# Interface replacements in a nanobody against an Exiguobacterium NAD(P)-binding protein

The target was an NAD(P)-binding domain-containing protein from Exiguobacterium.

Target sequence: MQIGLIGLGKMGYNLALNLSDHGHDVVGTDAGNVEATSKFEIVPTLEDVIAQLETPRVVWAMVPAGDITEAVLAELLEKLEPGDIVIDGGNSNYKLSVARAEQFSAKGIAFFDCGTSGG

Starting nanobody (VHH), numbered sequentially along the chain: QVQLVESGGGLVQTGDSLRLSCAASGRTDSIIIMGWFRQAPGKERELVAAIMWDNGSTYYADFAKGRFTISRDNAKNMLYLRMSSLKPEDTAVYYCAALSLEPGSSGRGPFDYWGQGTQVTVSS

All structures and effects on binding were computed with a model rather than measured.

## Contacts across the three CDRs

The first mutant carried L99V in the binder's CDR3, where leucine had rested against target M1. This replacement was predicted to worsen binding, and the starting design remained the incumbent. Valine made no stable contact, although binder P110 now reached target V58. The shorter side chain probably could not span the gap to the target.

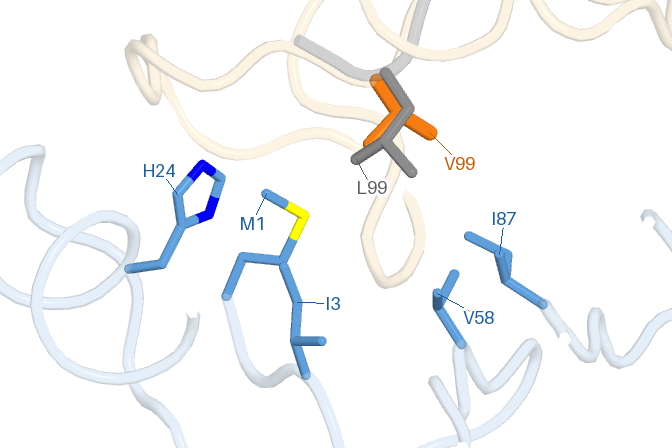
L99V near target M1, I3, V58 and I87, with the old side chain in gray, the new one in orange and target residues in blue. Dashes in these pictures mark polar contacts in a single prediction; some don't hold up in repeat predictions, and the text doesn't count them.

In CDR2, N55E replaced an asparagine that had hydrogen-bonded to the backbone of target D113. With glutamate, the binder's modelled hold loosened, and the change was dropped. E55 only grazed D113. Its side chain lacks asparagine's hydrogen-bond donor, and its negative charge may also have been unwelcome beside an aspartate.

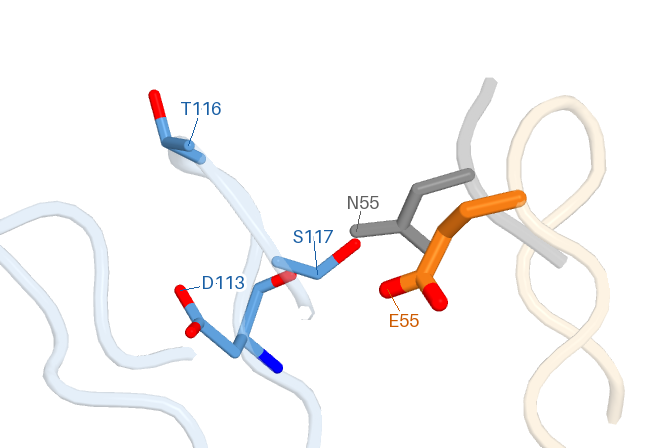
N55E beside target D113, T116 and S117.

I33V shortened a CDR1 side chain that had lain against target I87 and F112. After the replacement, predicted affinity was lower, so isoleucine stayed. Valine kept F112 but lost I87, suggesting that isoleucine's extra carbon helped bridge these hydrophobic residues.

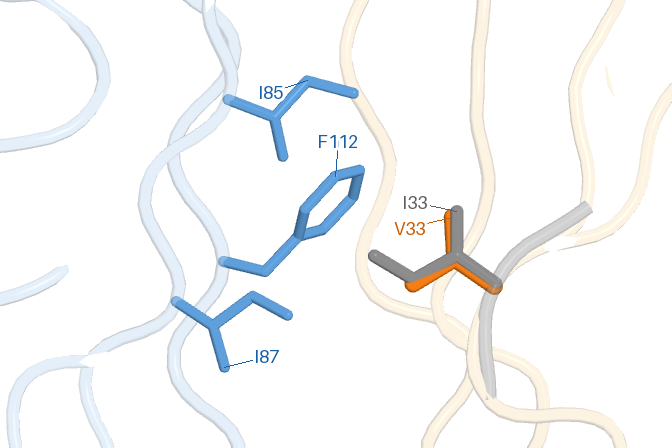
I33V with target I85, I87 and F112.

The next mutant combined E102D, P103S and P110K in CDR3. Binder E102 had skimmed target H22 and H24, P103 had covered H22, G23 and H24, and P110 had met P56 and I85. The modelled complex suggested about the same binding as the incumbent, which was retained. D102 settled against H22, while S103 stayed on G23 and H24 and hydrogen-bonded to the backbones of M1 and H22. K110 kept P56 but lost I85, so gains and losses may have cancelled.

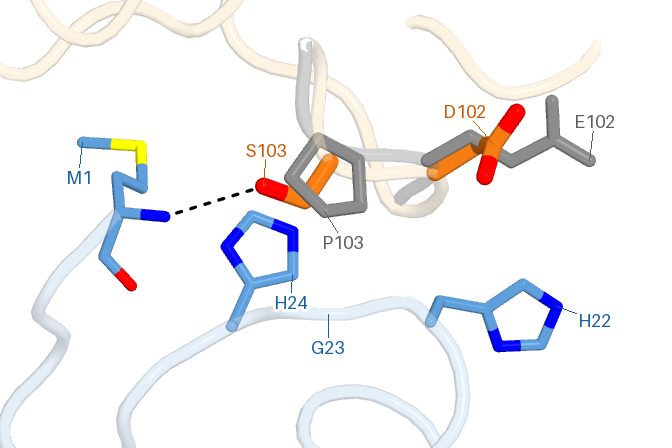
P103S and E102D near target M1, H22, G23 and H24.

Y59V in CDR2 was then combined with L101I and F111Y in CDR3. Binder Y59 had spread across target S105, G108, I109, A110 and F112, hydrogen-bonding to the G108 backbone. The L101 backbone had bonded to target H24, and binder F111 had touched I85. Set against the incumbent, this variant was far inferior in predicted binding and was discarded. The model could not place it reliably, leaving no contacts from which to assign a cause.

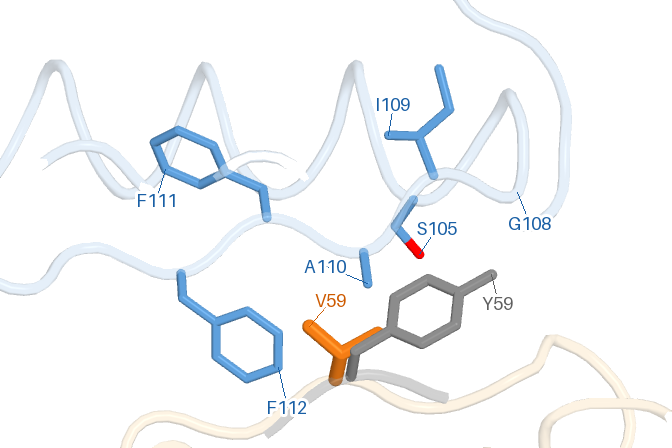
Y59V with target S105, G108, I109, A110 and F112.

L101I was next made alone, at the residue whose backbone bonded to target H24. The prediction, in short, was better binding, and this mutant became the incumbent. Isoleucine preserved the bond and added contact with target H22, perhaps because it branches closer to the backbone. The preceding loss therefore probably involved Y59V, F111Y or their combination with L101I.

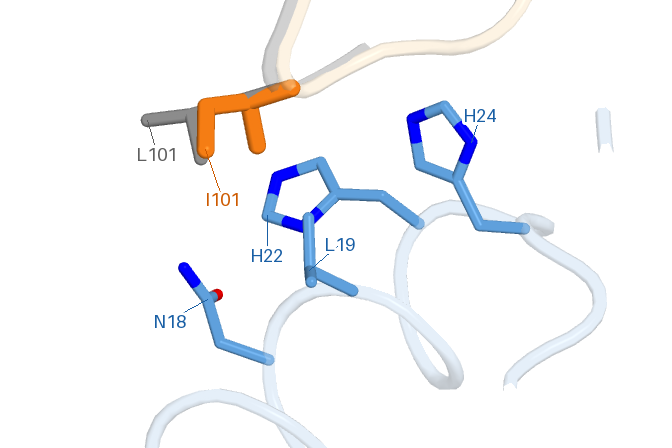
L101I among target N18, L19, H22 and H24.

Y59M removed the CDR2 ring that, in the new incumbent, lay over target S105, I109, A110 and F112. It was predicted to weaken binding greatly and was not kept. Methionine reached only A110 and F112. A narrow, flexible chain appeared to be a poor substitute for a broad aromatic face.

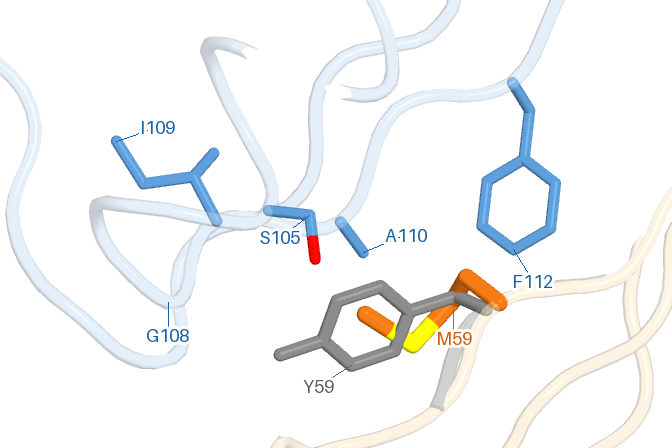
Y59M against target S105, I109, A110 and F112.

## The surface around target P56 and I85, and the CDR2 flank

P110F put a large aromatic group in CDR3, where proline had sat against target P56 and I85. With it, the computed hold on the target loosened sharply, and the incumbent stood. No dependable binding arrangement emerged, so crowding by the ring was only a possible explanation.

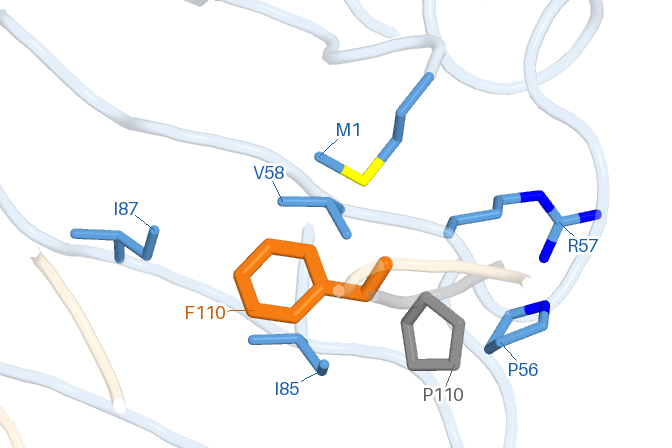
P110F near target P56, R57, V58 and I85.

P110N exchanged the same proline, with its contacts to P56 and I85, for a small amide. Afterward, predicted affinity was much higher, and the mutant became the incumbent, carrying L101I with it. Asparagine retained the old contacts, reached target V58 and hydrogen-bonded to the backbones of R57 and G83. Binder E102 also settled against target H22. The amide probably satisfied backbone groups to which proline's side chain could offer no hydrogen bond.

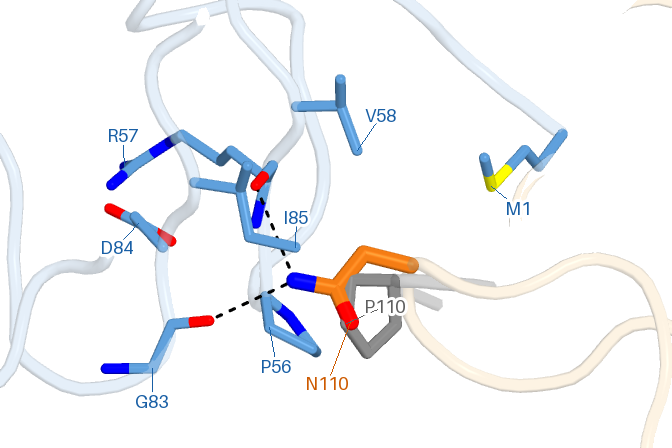
P110N with target P56, R57, V58, G83 and I85.

M52N, L99F and F111L were introduced together. In CDR2, M52 had touched target F112 and C114; in CDR3, L99 had touched M1 and V58, and F111 had touched I85. The modelled complex indicated much looser binding, and the set was rejected. N52 kept only F112, F99 met I3, V58, W60 and I87, and L111 moved to P56. The nanobody shifted, bringing its F37 and W114 onto target P56 and its L47 onto G83. Meanwhile, binder N55, Y59 and E102 lost their links to target D113, F112 and H22, respectively. The new contacts apparently did not compensate for the disruption.

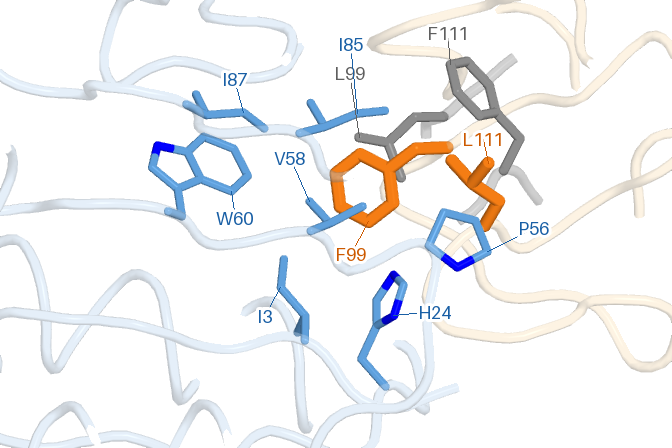
L99F and F111L with target I3, P56, V58, W60, I85 and I87.

Another mutant joined D54N and Y59D in CDR2 with L99P in CDR3. Binder D54 had only brushed target C114, Y59 had covered S105, I109, A110 and F112, and L99 had met M1 and V58. Compared with the incumbent, its computed binding was far inferior, and it was set aside. Its position on the target was uncertain. Charge in place of the ring, or proline's constraint on the loop, could have contributed, but the effects could not be separated.

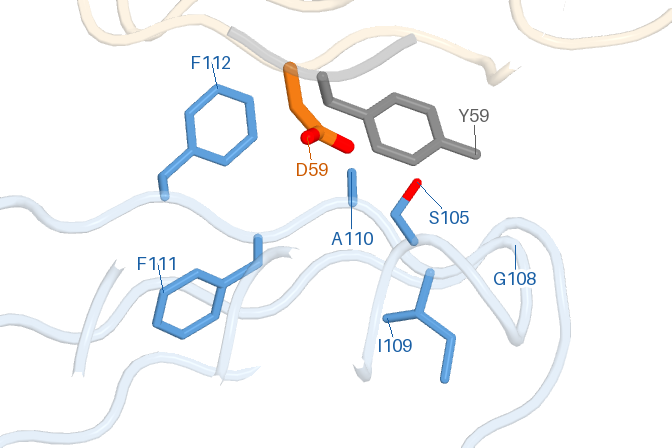
Y59D beside target S105, I109, A110 and F112.

M52N alone altered the methionine lying against target F112 and C114. The forecast was much worse binding, so methionine was retained. Asparagine kept F112 and gained a hydrogen bond to the D113 backbone, but it lost C114, and binder N110 lost its bond to target R57. A long nonpolar side chain seemed more valuable here than an added polar contact. This replacement might also have accounted for much of the loss in its earlier combination.

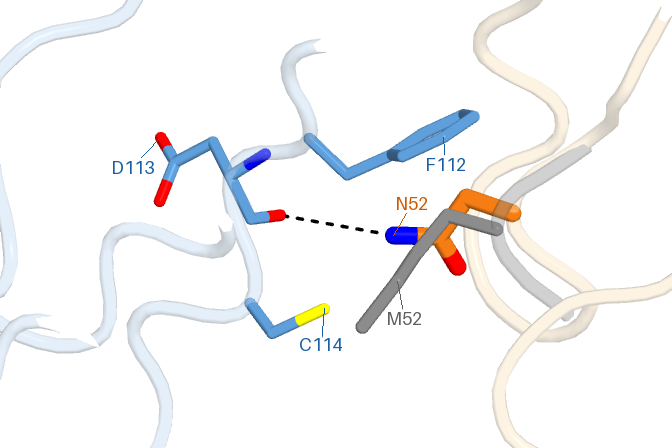
M52N with target F112, D113 and C114.

## The histidine edge and the neighboring hydrophobic strands

L99F, I101L and P103G were combined in CDR3. Binder L99 had contacted target M1 and V58, I101 had touched H22 and bonded through its backbone to H24, and P103 had lain along H22, G23 and H24. The combination was predicted to improve binding and became the incumbent.

F99 kept M1 and V58 while extending to target I3, W60 and I87. L101 gave up H22 but retained the H24 bond, and G103 traded proline's contacts for a backbone-to-backbone hydrogen bond with H22. Binder N110 also gained side-by-side contact with target R57, and binder D112 hydrogen-bonded to H24. Fuller coverage of the hydrophobic strands and a more adaptable loop were both plausible contributors, although no replacement was isolated.

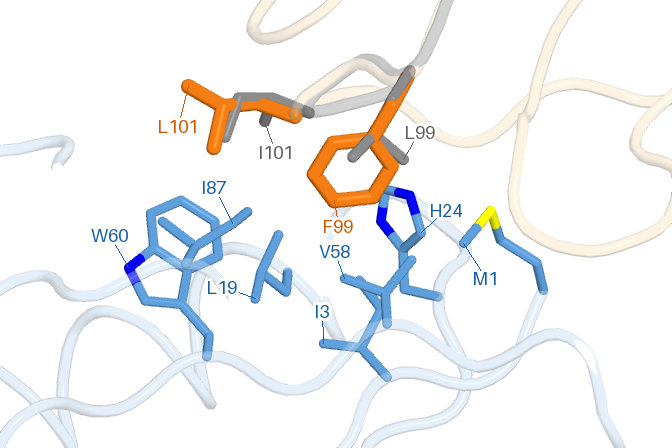
L99F and I101L among target M1, I3, H24, V58, W60 and I87.

L101G removed the side chain of the restored leucine, whose backbone bonded to target H24. With glycine, the predicted hold became far weaker, and leucine stayed. G101 made only glancing contact with target L19, H22 and H24, and the hydrogen bond disappeared. Binder F99 also lost target I87, and N110 lost its bond to R57, suggesting that added flexibility had unsettled more of CDR3.

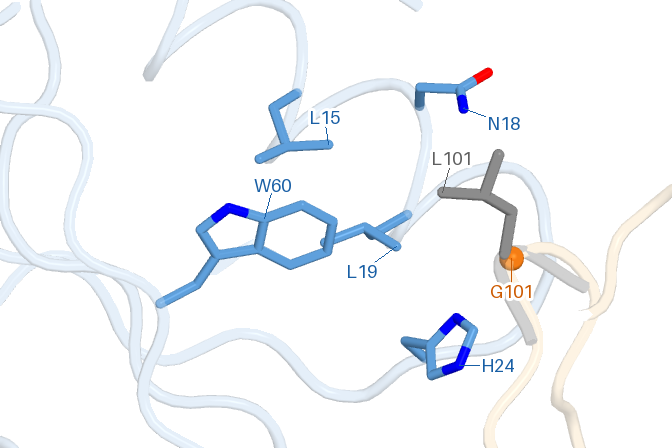
L101G near target L15, N18, L19 and H24.

L101T placed a small, branched, polar residue at the same H24-bonded position. After this replacement, expected affinity was about the same, and the incumbent was kept. Threonine also lost the backbone bond and merely brushed target N18, L19, H22 and H24, but contacts elsewhere survived. Loss of that bond alone thus seemed insufficient to explain the glycine result; a side chain that restrained the loop may have mattered more.

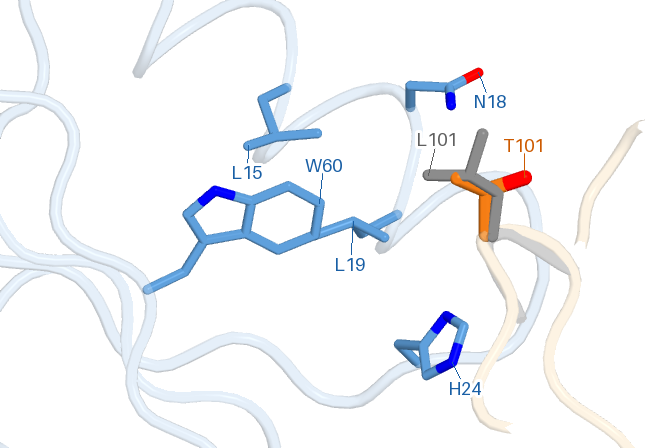
L101T near target N18, L19, H24 and W60.

I33W in CDR1 was tried with L101A and D112W in CDR3. Binder I33 had bridged target I87 and F112, L101 had bonded to H24, and D112 had touched M1 while hydrogen-bonding to H24. The modelling pointed to far looser binding, and none was carried forward. No trustworthy complex was obtained. The bulky tryptophans may have been hard to accommodate, but there were no contacts to confirm this.

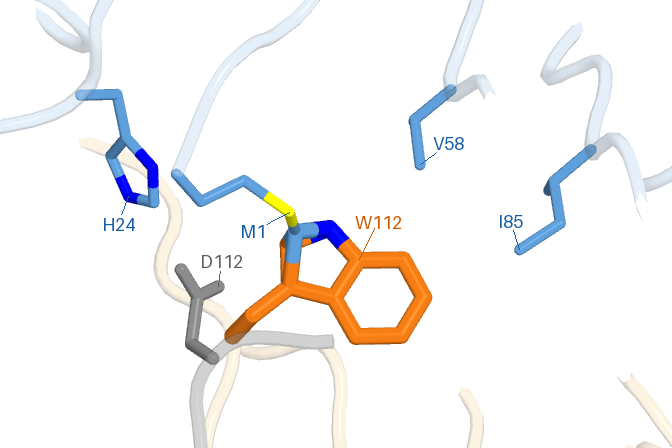
D112W with target M1, H24, V58 and I85.

I33L moved the branch point of the CDR1 side chain between target I87 and F112. Set against the incumbent, the variant was inferior in predicted binding and was dropped. Leucine kept only F112, while binder F99 lost target V58 and N110 no longer rested against R57. Since valine had also lost I87, both the length and the shape of isoleucine appeared to matter.

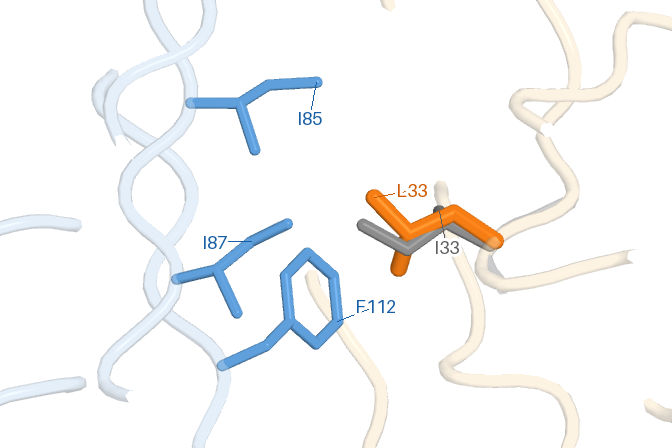
I33L beside target I85, I87 and F112.

I51P in CDR2 was combined with L101F and N110D in CDR3. Binder I51 had scarcely reached target F112, and L101 had bonded to H24. N110 had contacted P56, R57, V58 and I85, hydrogen-bonding to the R57 and G83 backbones. In brief, much worse binding was expected, and the incumbent remained. The model found no convincing placement. Aspartate lacks the amide's donor and could repel backbone carbonyls, but the proline or phenylalanine might equally have been responsible.

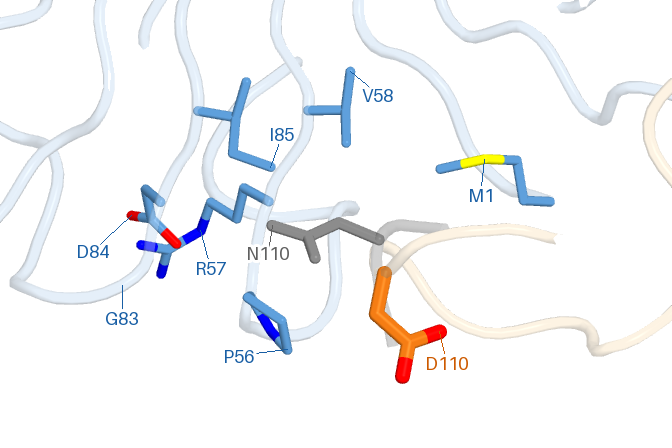
N110D with target P56, R57, V58, G83 and I85.

## The whole interface

The best design overall carried L99F, P103G and P110N, with position 101 returned to leucine. Its predicted binding was far better than that of the starting nanobody, and its interface was modelled with confidence.

Final sequence: QVQLVESGGGLVQTGDSLRLSCAASGRTDSIIIMGWFRQAPGKERELVAAIMWDNGSTYYADFAKGRFTISRDNAKNMLYLRMSSLKPEDTAVYYCAAFSLEGGSSGRGNFDYWGQGTQVTVSS

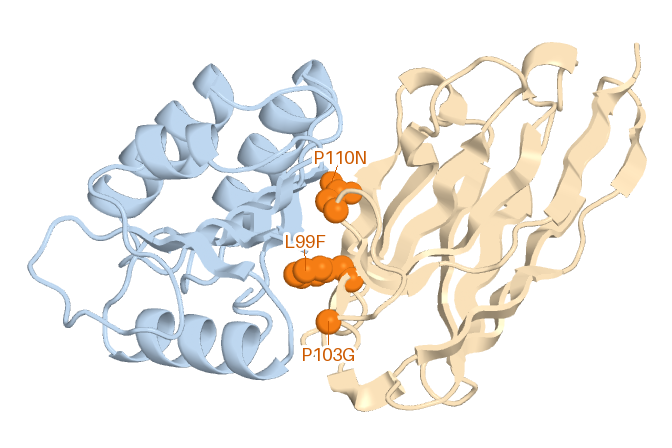
The final complex, with the target in pale blue, the binder in pale orange and side chains that differ from the start as orange spheres.

The predictions favored a binder that covered the target's hydrophobic strands and hydrogen-bonded to nearby backbone groups. Around target F112, they preferred isoleucine at binder position 33 to reach I87, methionine at 52 to reach C114, and a broad tyrosine ring at 59. Asparagine at 55 supplied a bond to the target D113 backbone.

In CDR3, the clearest preference was for a small neutral amide at 110, bonding to the backbones of target R57 and G83. Phenylalanine at 99, spanning target M1, I3, V58, W60 and I87, and glycine at 103, beside H22, were favored only as part of a combination. Position 101 accepted leucine, isoleucine or threonine, with isoleucine ahead of leucine in the starting background.

The predictions argued against valine at 33 or 99, leucine at 33, asparagine at 52, glutamate at 55, loss of the ring at 59, glycine at 101 and phenylalanine at 110. They also cautioned against gaining new contacts at the expense of those already made by CDR2.